# Designing a minibinder against a cupin protein

The target was a cupin domain-containing protein from Actinomycetes, possibly a single domain of it.

Target sequence: MQITRSTLTTVKGPRDWFTGDVWIDAVAAAPPPSRVSANLVHFTPGARTHWHRHPLSQTVFVTEGVGLCQRRGGPVEVIRPGDRVLFEADEEHWHGAAPDRLMVHLAINEGDADHDVVHWLSPVTDEEYAAAPATS

Starting minibinder: MIRSVYIINLDDSVKVPGLPEGLSVILAESDGETLYPVYNVDEDGEPVALTEEEAKEIAEKKRALGAKVFSAL

Predicted complex (target, then binder):
Amino acid sequence: MQITRSTLTTVKGPRDWFTGDVWIDAVAAAPPPSRVSANLVHFTPGARTHWHRHPLSQTVFVTEGVGLCQRRGGPVEVIRPGDRVLFEADEEHWHGAAPDRLMVHLAINEGDADHDVVHWLSPVTDEEYAAAPATS
Amino acid sequence: MIRSVYIINLDDSVKVPGLPEGLSVILAESDGETLYPVYNVDEDGEPVALTEEEAKEIAEKKRALGAKVFSAL
Repeated sequence: MQITRSTLTTVKGPRDWFTGDVWIDAVAAAPPPSRVSANLVHFTPGARTHWHRHPLSQTVFVTEGVGLCQRRGGPVEVIRPGDRVLFEADEEHWHGAAPDRLMVHLAINEGDADHDVVHWLSPVTDEEYAAAPATS
Repeated sequence: MIRSVYIINLDDSVKVPGLPEGLSVILAESDGETLYPVYNVDEDGEPVALTEEEAKEIAEKKRALGAKVFSAL
């Protein structure tokens, strides 16, 4: 049993993966042979991931604020605290905060046998982002 | 109760409720539901931004009360 008290390790999300200001708290990095990781991700208003995909699935669970997500070829969807999103293997997608709200979510990721977790793609353009439905 | 404090630049490009028109702020607080811009009021009653030192001081007071602090500065 290992207990980490009060402060998780927090890093700012890099511009190669995110648009806007994002912070990532390391919640779980399971020791080998496990390949499970979990992060608490804080998106400021308007901030979002780039388009990306996972060789395995990603689960996102919203804990605060109002978020947006979209799969390639689908509509932008609004997500709220208590909502769970399952992004399937190789499904290109993005997620982030609404333009007027903070969003915080847990992300659970799984690495494959080659330790690949994520493949980052292009930024989500302001035009793509502006296609979001009204959230207020 | 404030759960998180963000030292970030918020300006008119984001339409966060409670942000005074024409003001950019460097501090916002979250209670886990709503993000509140934080600013001063001058002697004439007009909103003014906090200095970085004022924002850091407020953030440290909230951290002492159990809030988590995130800073882009």

Every structure and binding outcome here was computed, not measured.

## Trial 1: V14L

Against the starting design, V14L likely won on binding by a wide margin, and it became the current lead. In a binder loop, valine had rested against target P45, whereas leucine only grazed P45, P99 and D100. Binder L10 and P17 gained packing on target P45 and R101, respectively, so the benefit may have been indirect.

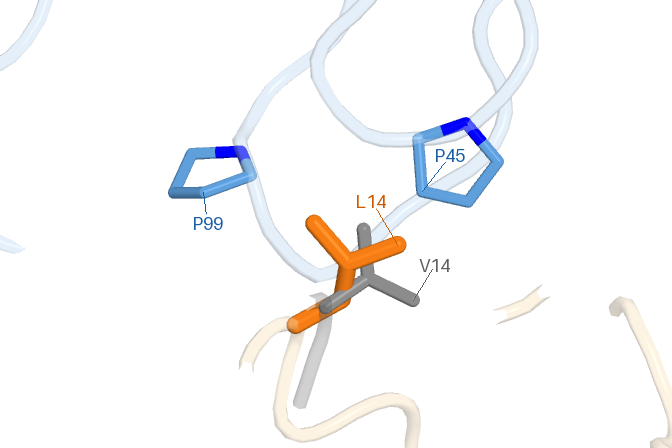
V14L beside target P45 and P99, with the old side chain gray, the new one orange and target residues blue. The close-ups each come from a single predicted structure, whose polar contacts are dashed; the text goes by what most predictions agree on, which may be fewer bonds.

## Trial 2: G18D

With G18D, the target was predicted to be held far more weakly, so glycine stayed. This loop residue had no stable target contact, yet the variant could not be placed reliably. The contacts offered no explanation.

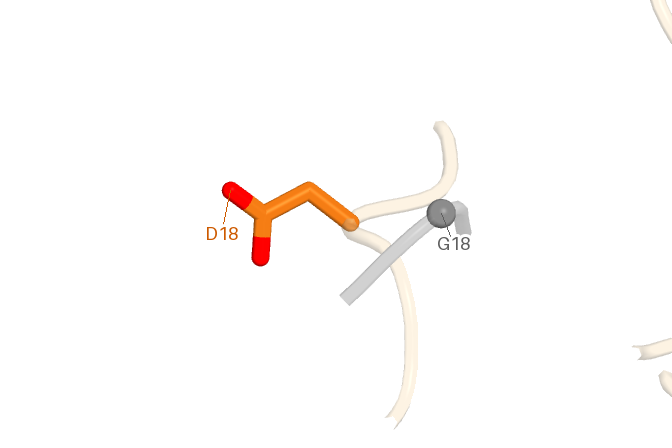
G18D laid onto the earlier pose, with no target residue close enough to draw.

## Trial 3: A72S

Predicted binding for A72S seemed level with the current lead, which was retained. Both small loop side chains lay against target W23, although binder P17 lost its contact with target R101.

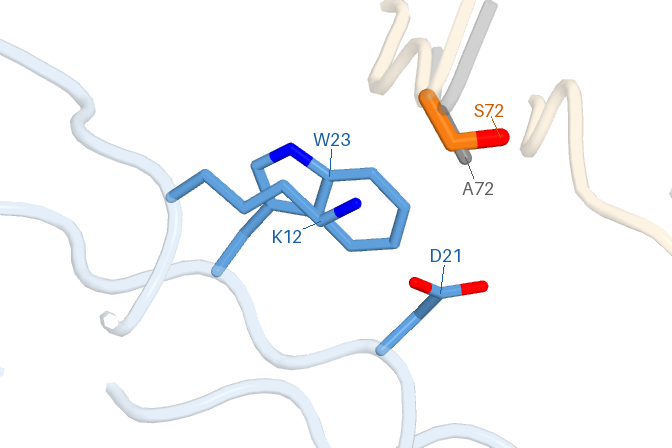
A72S near target K12, D21 and W23.

## Trial 4: F70W

The F70W variant, modelled with the target, was seemingly a much weaker binder and was dropped. On binder strand 6, phenylalanine had nestled against target T10, W23 and H42. Tryptophan gave no dependable pose, perhaps because its larger ring fitted poorly.

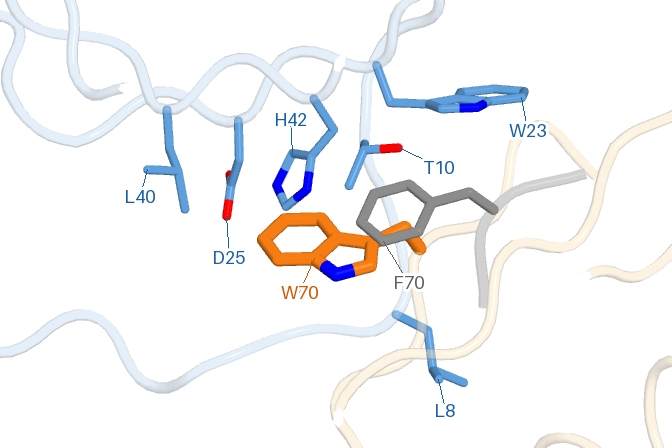
F70W among target T10, W23, D25 and H42.

## Trial 5: S24N+A28S+S30D

Against the current lead, S24N+A28S+S30D likely won on binding, and it took over. On binder strand 2, position 24 stayed clear of the target while S28 brushed target L102. In the next loop, D30 lost serine's hydrogen bond to target E64.

The pose shifted: binder R3 formed a salt bridge with target E64, and binder Y6 settled against target H42 and T44. These gains may have outweighed contacts lost by binder L10, V16 and P17, but no single replacement could be credited.

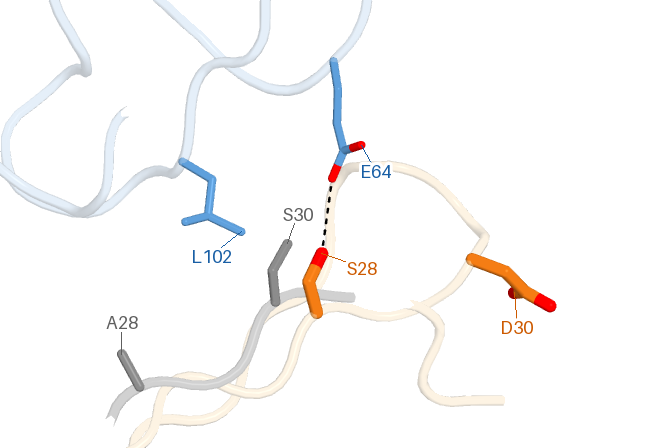
S30D and A28S with target E64 and L102, the old binder laid onto the new pose.

## Trial 6: I8V+N9Y+E33K

With I8V+N9Y+E33K, the predicted hold on the target was weaker, and the set was rejected. On binder strand 1, V8 kept isoleucine's contacts with target D21 and T44 and added W23, while Y9 preserved the backbone hydrogen bond to D21. Loop position 33 still just skimmed target R101. Lysine might have repelled that arginine, but the contacts left the loss unexplained.

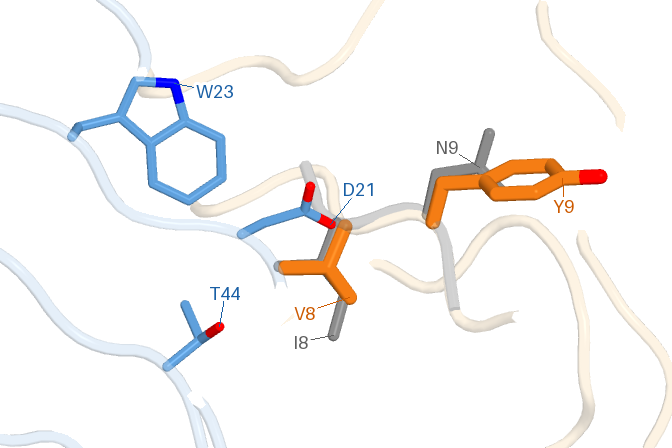
I8V and N9Y near target D21, W23 and T44.

## Trial 7: I26V+F70D+S71F

Computed binding for I26V+F70D+S71F seemed far below that of the current lead, which stood. Binder I26 had leaned on target L102, and S71 had grazed target W23. No reliable pose emerged. Swapping the ring at 70 for a charge was a plausible cause, though not an isolated one.

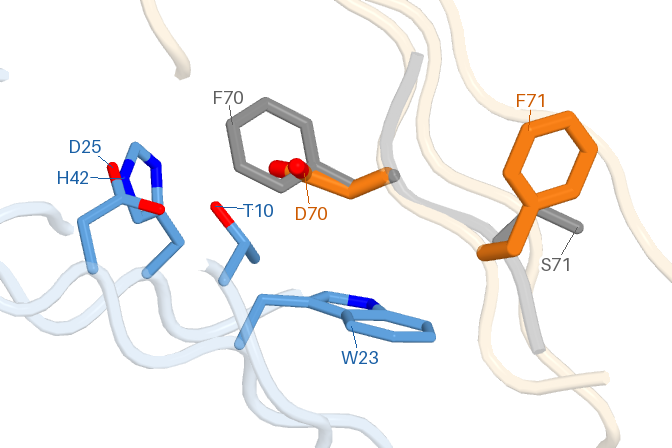
F70D and S71F laid onto the earlier pose, near target T10, W23, D25 and H42.

## Trial 8: N9R+V16M+K68V

The modelled N9R+V16M+K68V variant appeared to bind much more weakly and was discarded. Binder R9 added target R15 to its backbone hydrogen bonding, and M16 still lay on target P45. On strand 6, however, valine could replace neither K68's hydrogen bond to target T10 nor its salt bridge with D25. Binder Y6 also let go of target H42. These losses probably mattered.

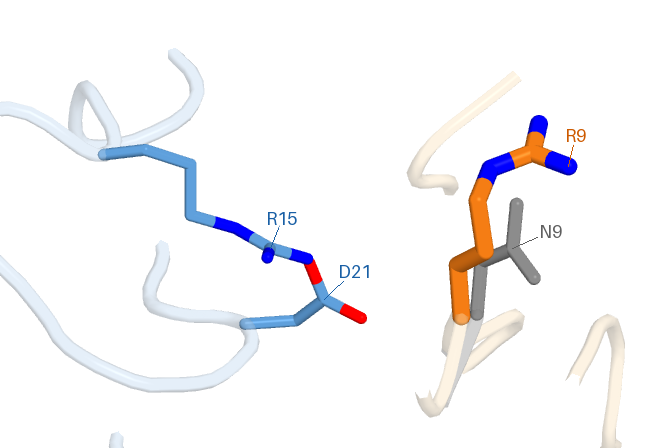
N9R beside target R15 and D21.

## Trial 9: L14N+F70V+A72F

Against the current lead, L14N+F70V+A72F likely lost heavily on binding, and it was set aside. The binder docked differently. Position 14 moved from target G20 and G46 to T44 and P45, and V70 met target E64. Position 72 left target K12 for the area around W23, H42 and L102. Its many new contacts apparently could not compensate for the old arrangement.

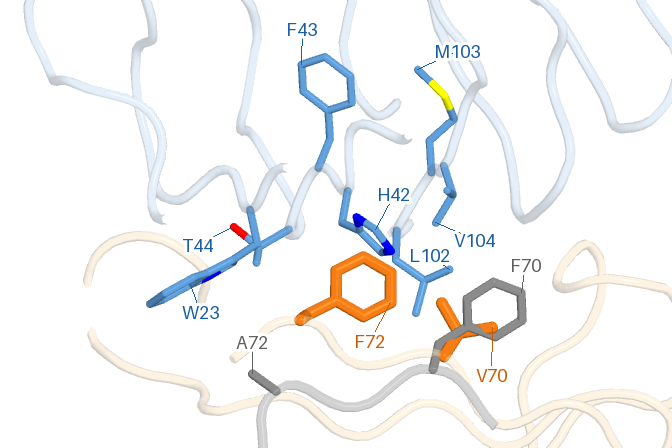
A72F and F70V with target W23, H42, T44 and L102, the old binder laid onto the new pose.

## Trial 10: I8Y+N9D+L14M

With I8Y+N9D+L14M, the target was expected to be held far less tightly, so none was kept. Binder Y8 added contact with target P45, M14 added target T19, and D9 kept the backbone bond to target D21. But binder D11 lost its salt bridge with target R15, and binder V16 left P45. Placing aspartate near the acidic D21 may also have hurt.

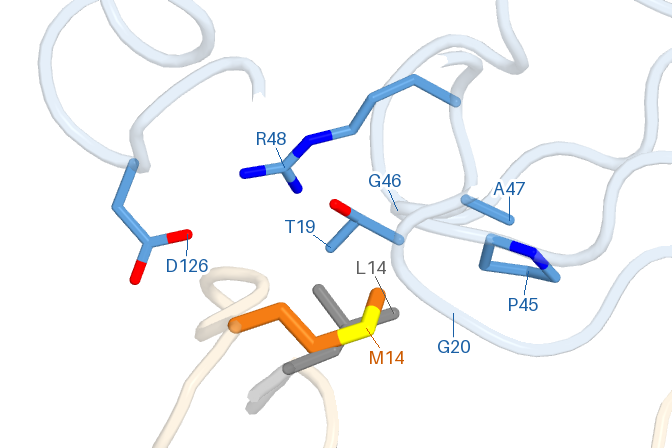
L14M near target T19, G20, P45 and G46.

## Trial 11: A72S

Retested on the current lead, A72S seemed level in predicted binding, and alanine stayed. Alanine had rested on target K12, whereas serine only brushed K12 and W23. The hydroxyl apparently added little.

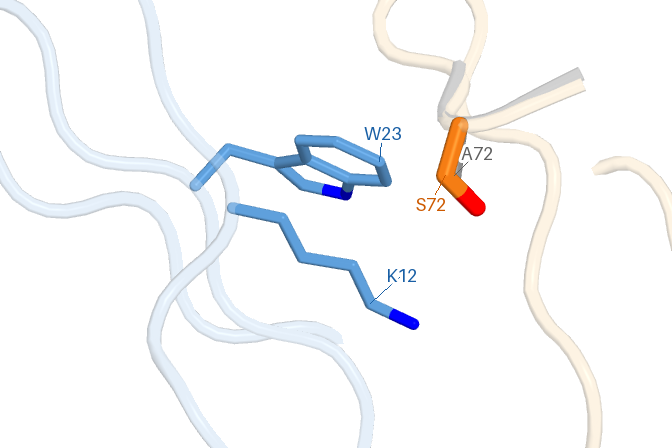
A72S beside target K12 and W23.

## Trial 12: L14V+G18D+L35E

The L14V+G18D+L35E variant, modelled in complex, was seemingly a stronger binder and became the current lead. On binder strand 3, glutamate kept leucine's packing against target R101 and L102, while adding a salt bridge with R101 and a hydrogen bond to the L102 backbone. Binder P17 reached target P99, and binder E33 gained a backbone hydrogen bond to R101.

Binder V14 touched target T19 and G46 instead of G20 and G46, and D18 made no lasting contact. Earlier, leucine at 14 and glycine at 18 had been preferred, so those preferences may have depended on context.

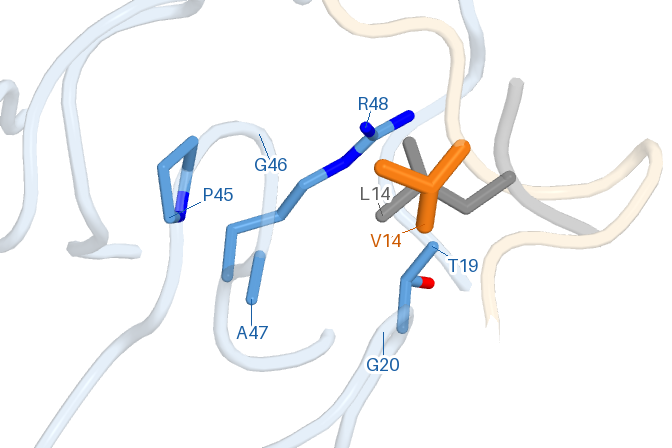
L14V near target T19, G20, P45 and G46.

## Trial 13: E35L

Against the current lead, E35L likely lost a great deal of binding, so glutamate remained. Leucine still lay against target R101 and L102 but could form neither polar bond. Binder I26 also lost target L102, and binder A72 lost target W23. This lone reversal suggested that E35 had driven the preceding gain.

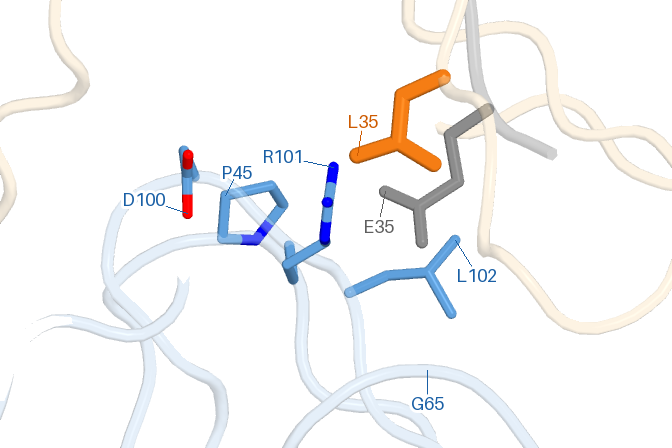
E35L beside target D100, R101 and L102.

## Trial 14: I7K

With I7K, the predicted grip was far weaker, and isoleucine was kept. This strand 1 residue had hardly reached target W23, yet lysine left the pose uncertain. The contacts did not explain this; a charge may have disturbed the binder's own fold.

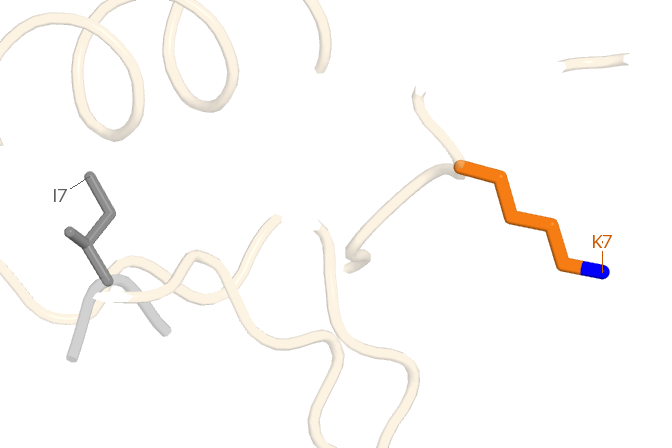
I7K laid onto the earlier pose, with no target residue close enough to draw.

## Trial 15: F70L

Predicted binding for F70L seemed much lower than for the current lead, so it was rejected. Leucine was still hydrophobic but yielded no trustworthy pose, suggesting that target T10, W23 and H42 suited a flat ring of phenylalanine's size.

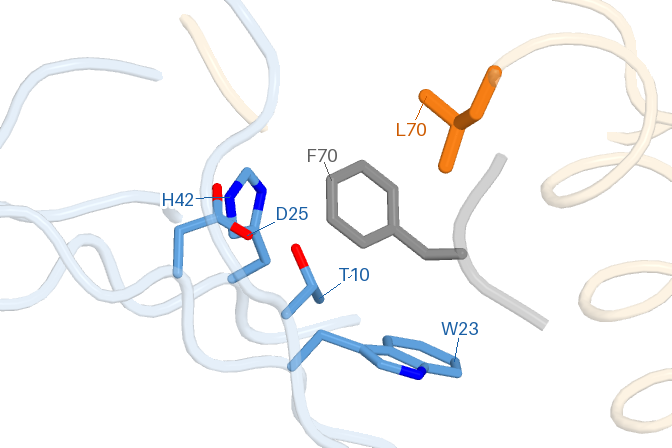
F70L laid onto the earlier pose, among target T10, W23, D25 and H42.

## Trial 16: F70Q

The modelled F70Q variant looked a far weaker binder and was dropped. It had no convincing placement. A flexible, polar amide was presumably a poor substitute for a ring against target W23 and H42.

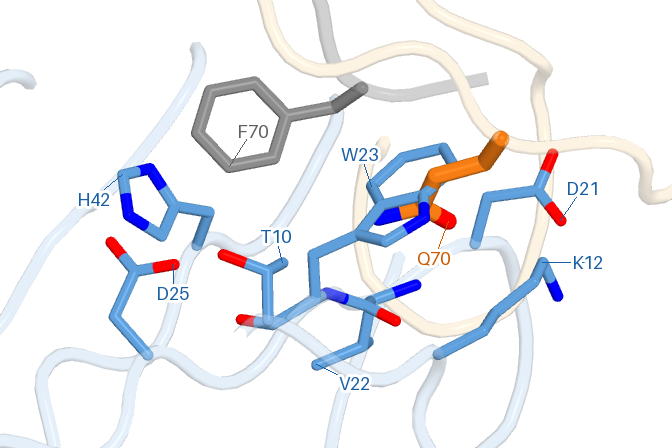
F70Q laid onto the earlier pose, near target T10, W23 and H42.

## Trial 17: I26F+G32N+F70E

Against the current lead, I26F+G32N+F70E likely lost by a wide margin on binding, and it was not adopted. Binder I26 had touched target L102, and the loop backbone at G32 had hydrogen-bonded to that of target G65. The variant found no dependable pose. Losing F70 could have sufficed, so the other replacements could not be judged.

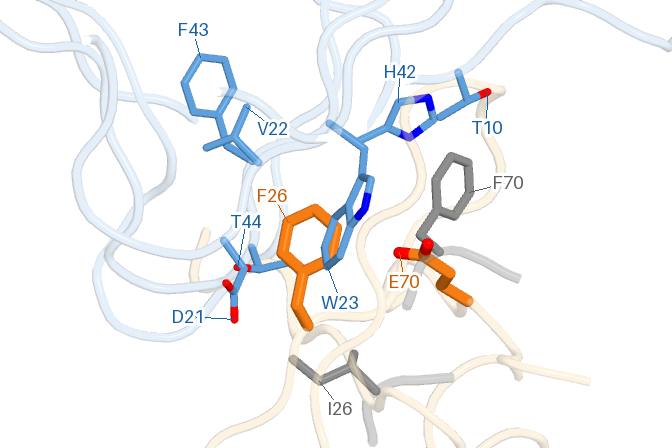
F70E and I26F laid onto the earlier pose, near target T10, W23, H42 and T44.

## Trial 18: P17F

With P17F, the target was predicted to be held much more loosely, so proline stayed. It had rested against target P99, and phenylalanine gave no reliable pose. Proline's compact, rigid ring may have helped shape this binder loop.

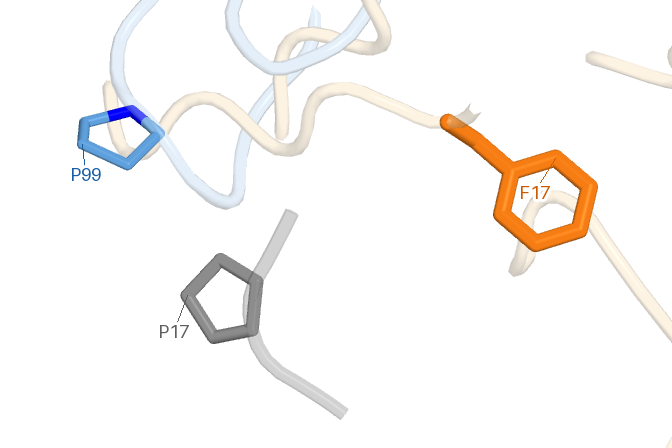
P17F laid onto the earlier pose, beside target P99.

## What the target wanted

The best design came from trial 12. It carried G18D+S24N+A28S+S30D+L35E, with position 14 back to valine. Its modelled interface was confident, and its predicted binding far exceeded the starting design's.

Final sequence: MIRSVYIINLDDSVKVPDLPEGLNVILSEDDGETEYPVYNVDEDGEPVALTEEEAKEIAEKKRALGAKVFSAL

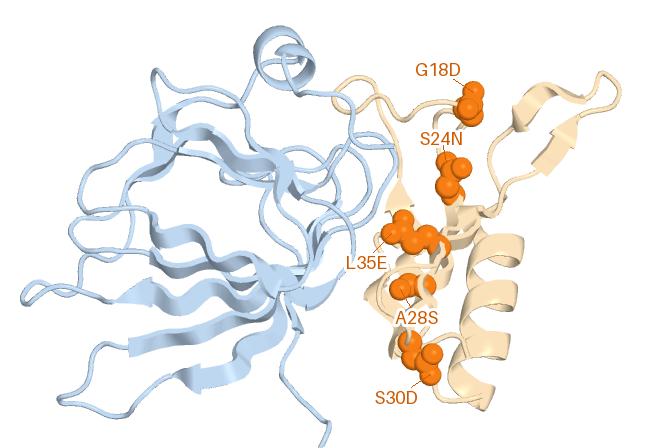
The final complex, with the target pale blue, the binder pale orange and side chains changed from the start as orange spheres.

The predictions favored phenylalanine at binder position 70, against target T10, W23 and H42, and glutamate at 35, bonding to target R101 and the L102 backbone. Binder Y6 and I8 added aromatic and aliphatic packing around target W23 and T44. Positive charges at binder R3 and K68 met target E64 and D25, though neither was tested alone. Compact nonpolar binder residues V14, V16, P17 and I26 covered target G46, P45, P99 and L102, respectively, and either alanine or serine served at 72.

The predictions argued against replacing binder F70, removing the carboxylate at 35, or placing lysine at 7 or phenylalanine at 17. They also cautioned against counting on extra contacts when established polar bonds were lost.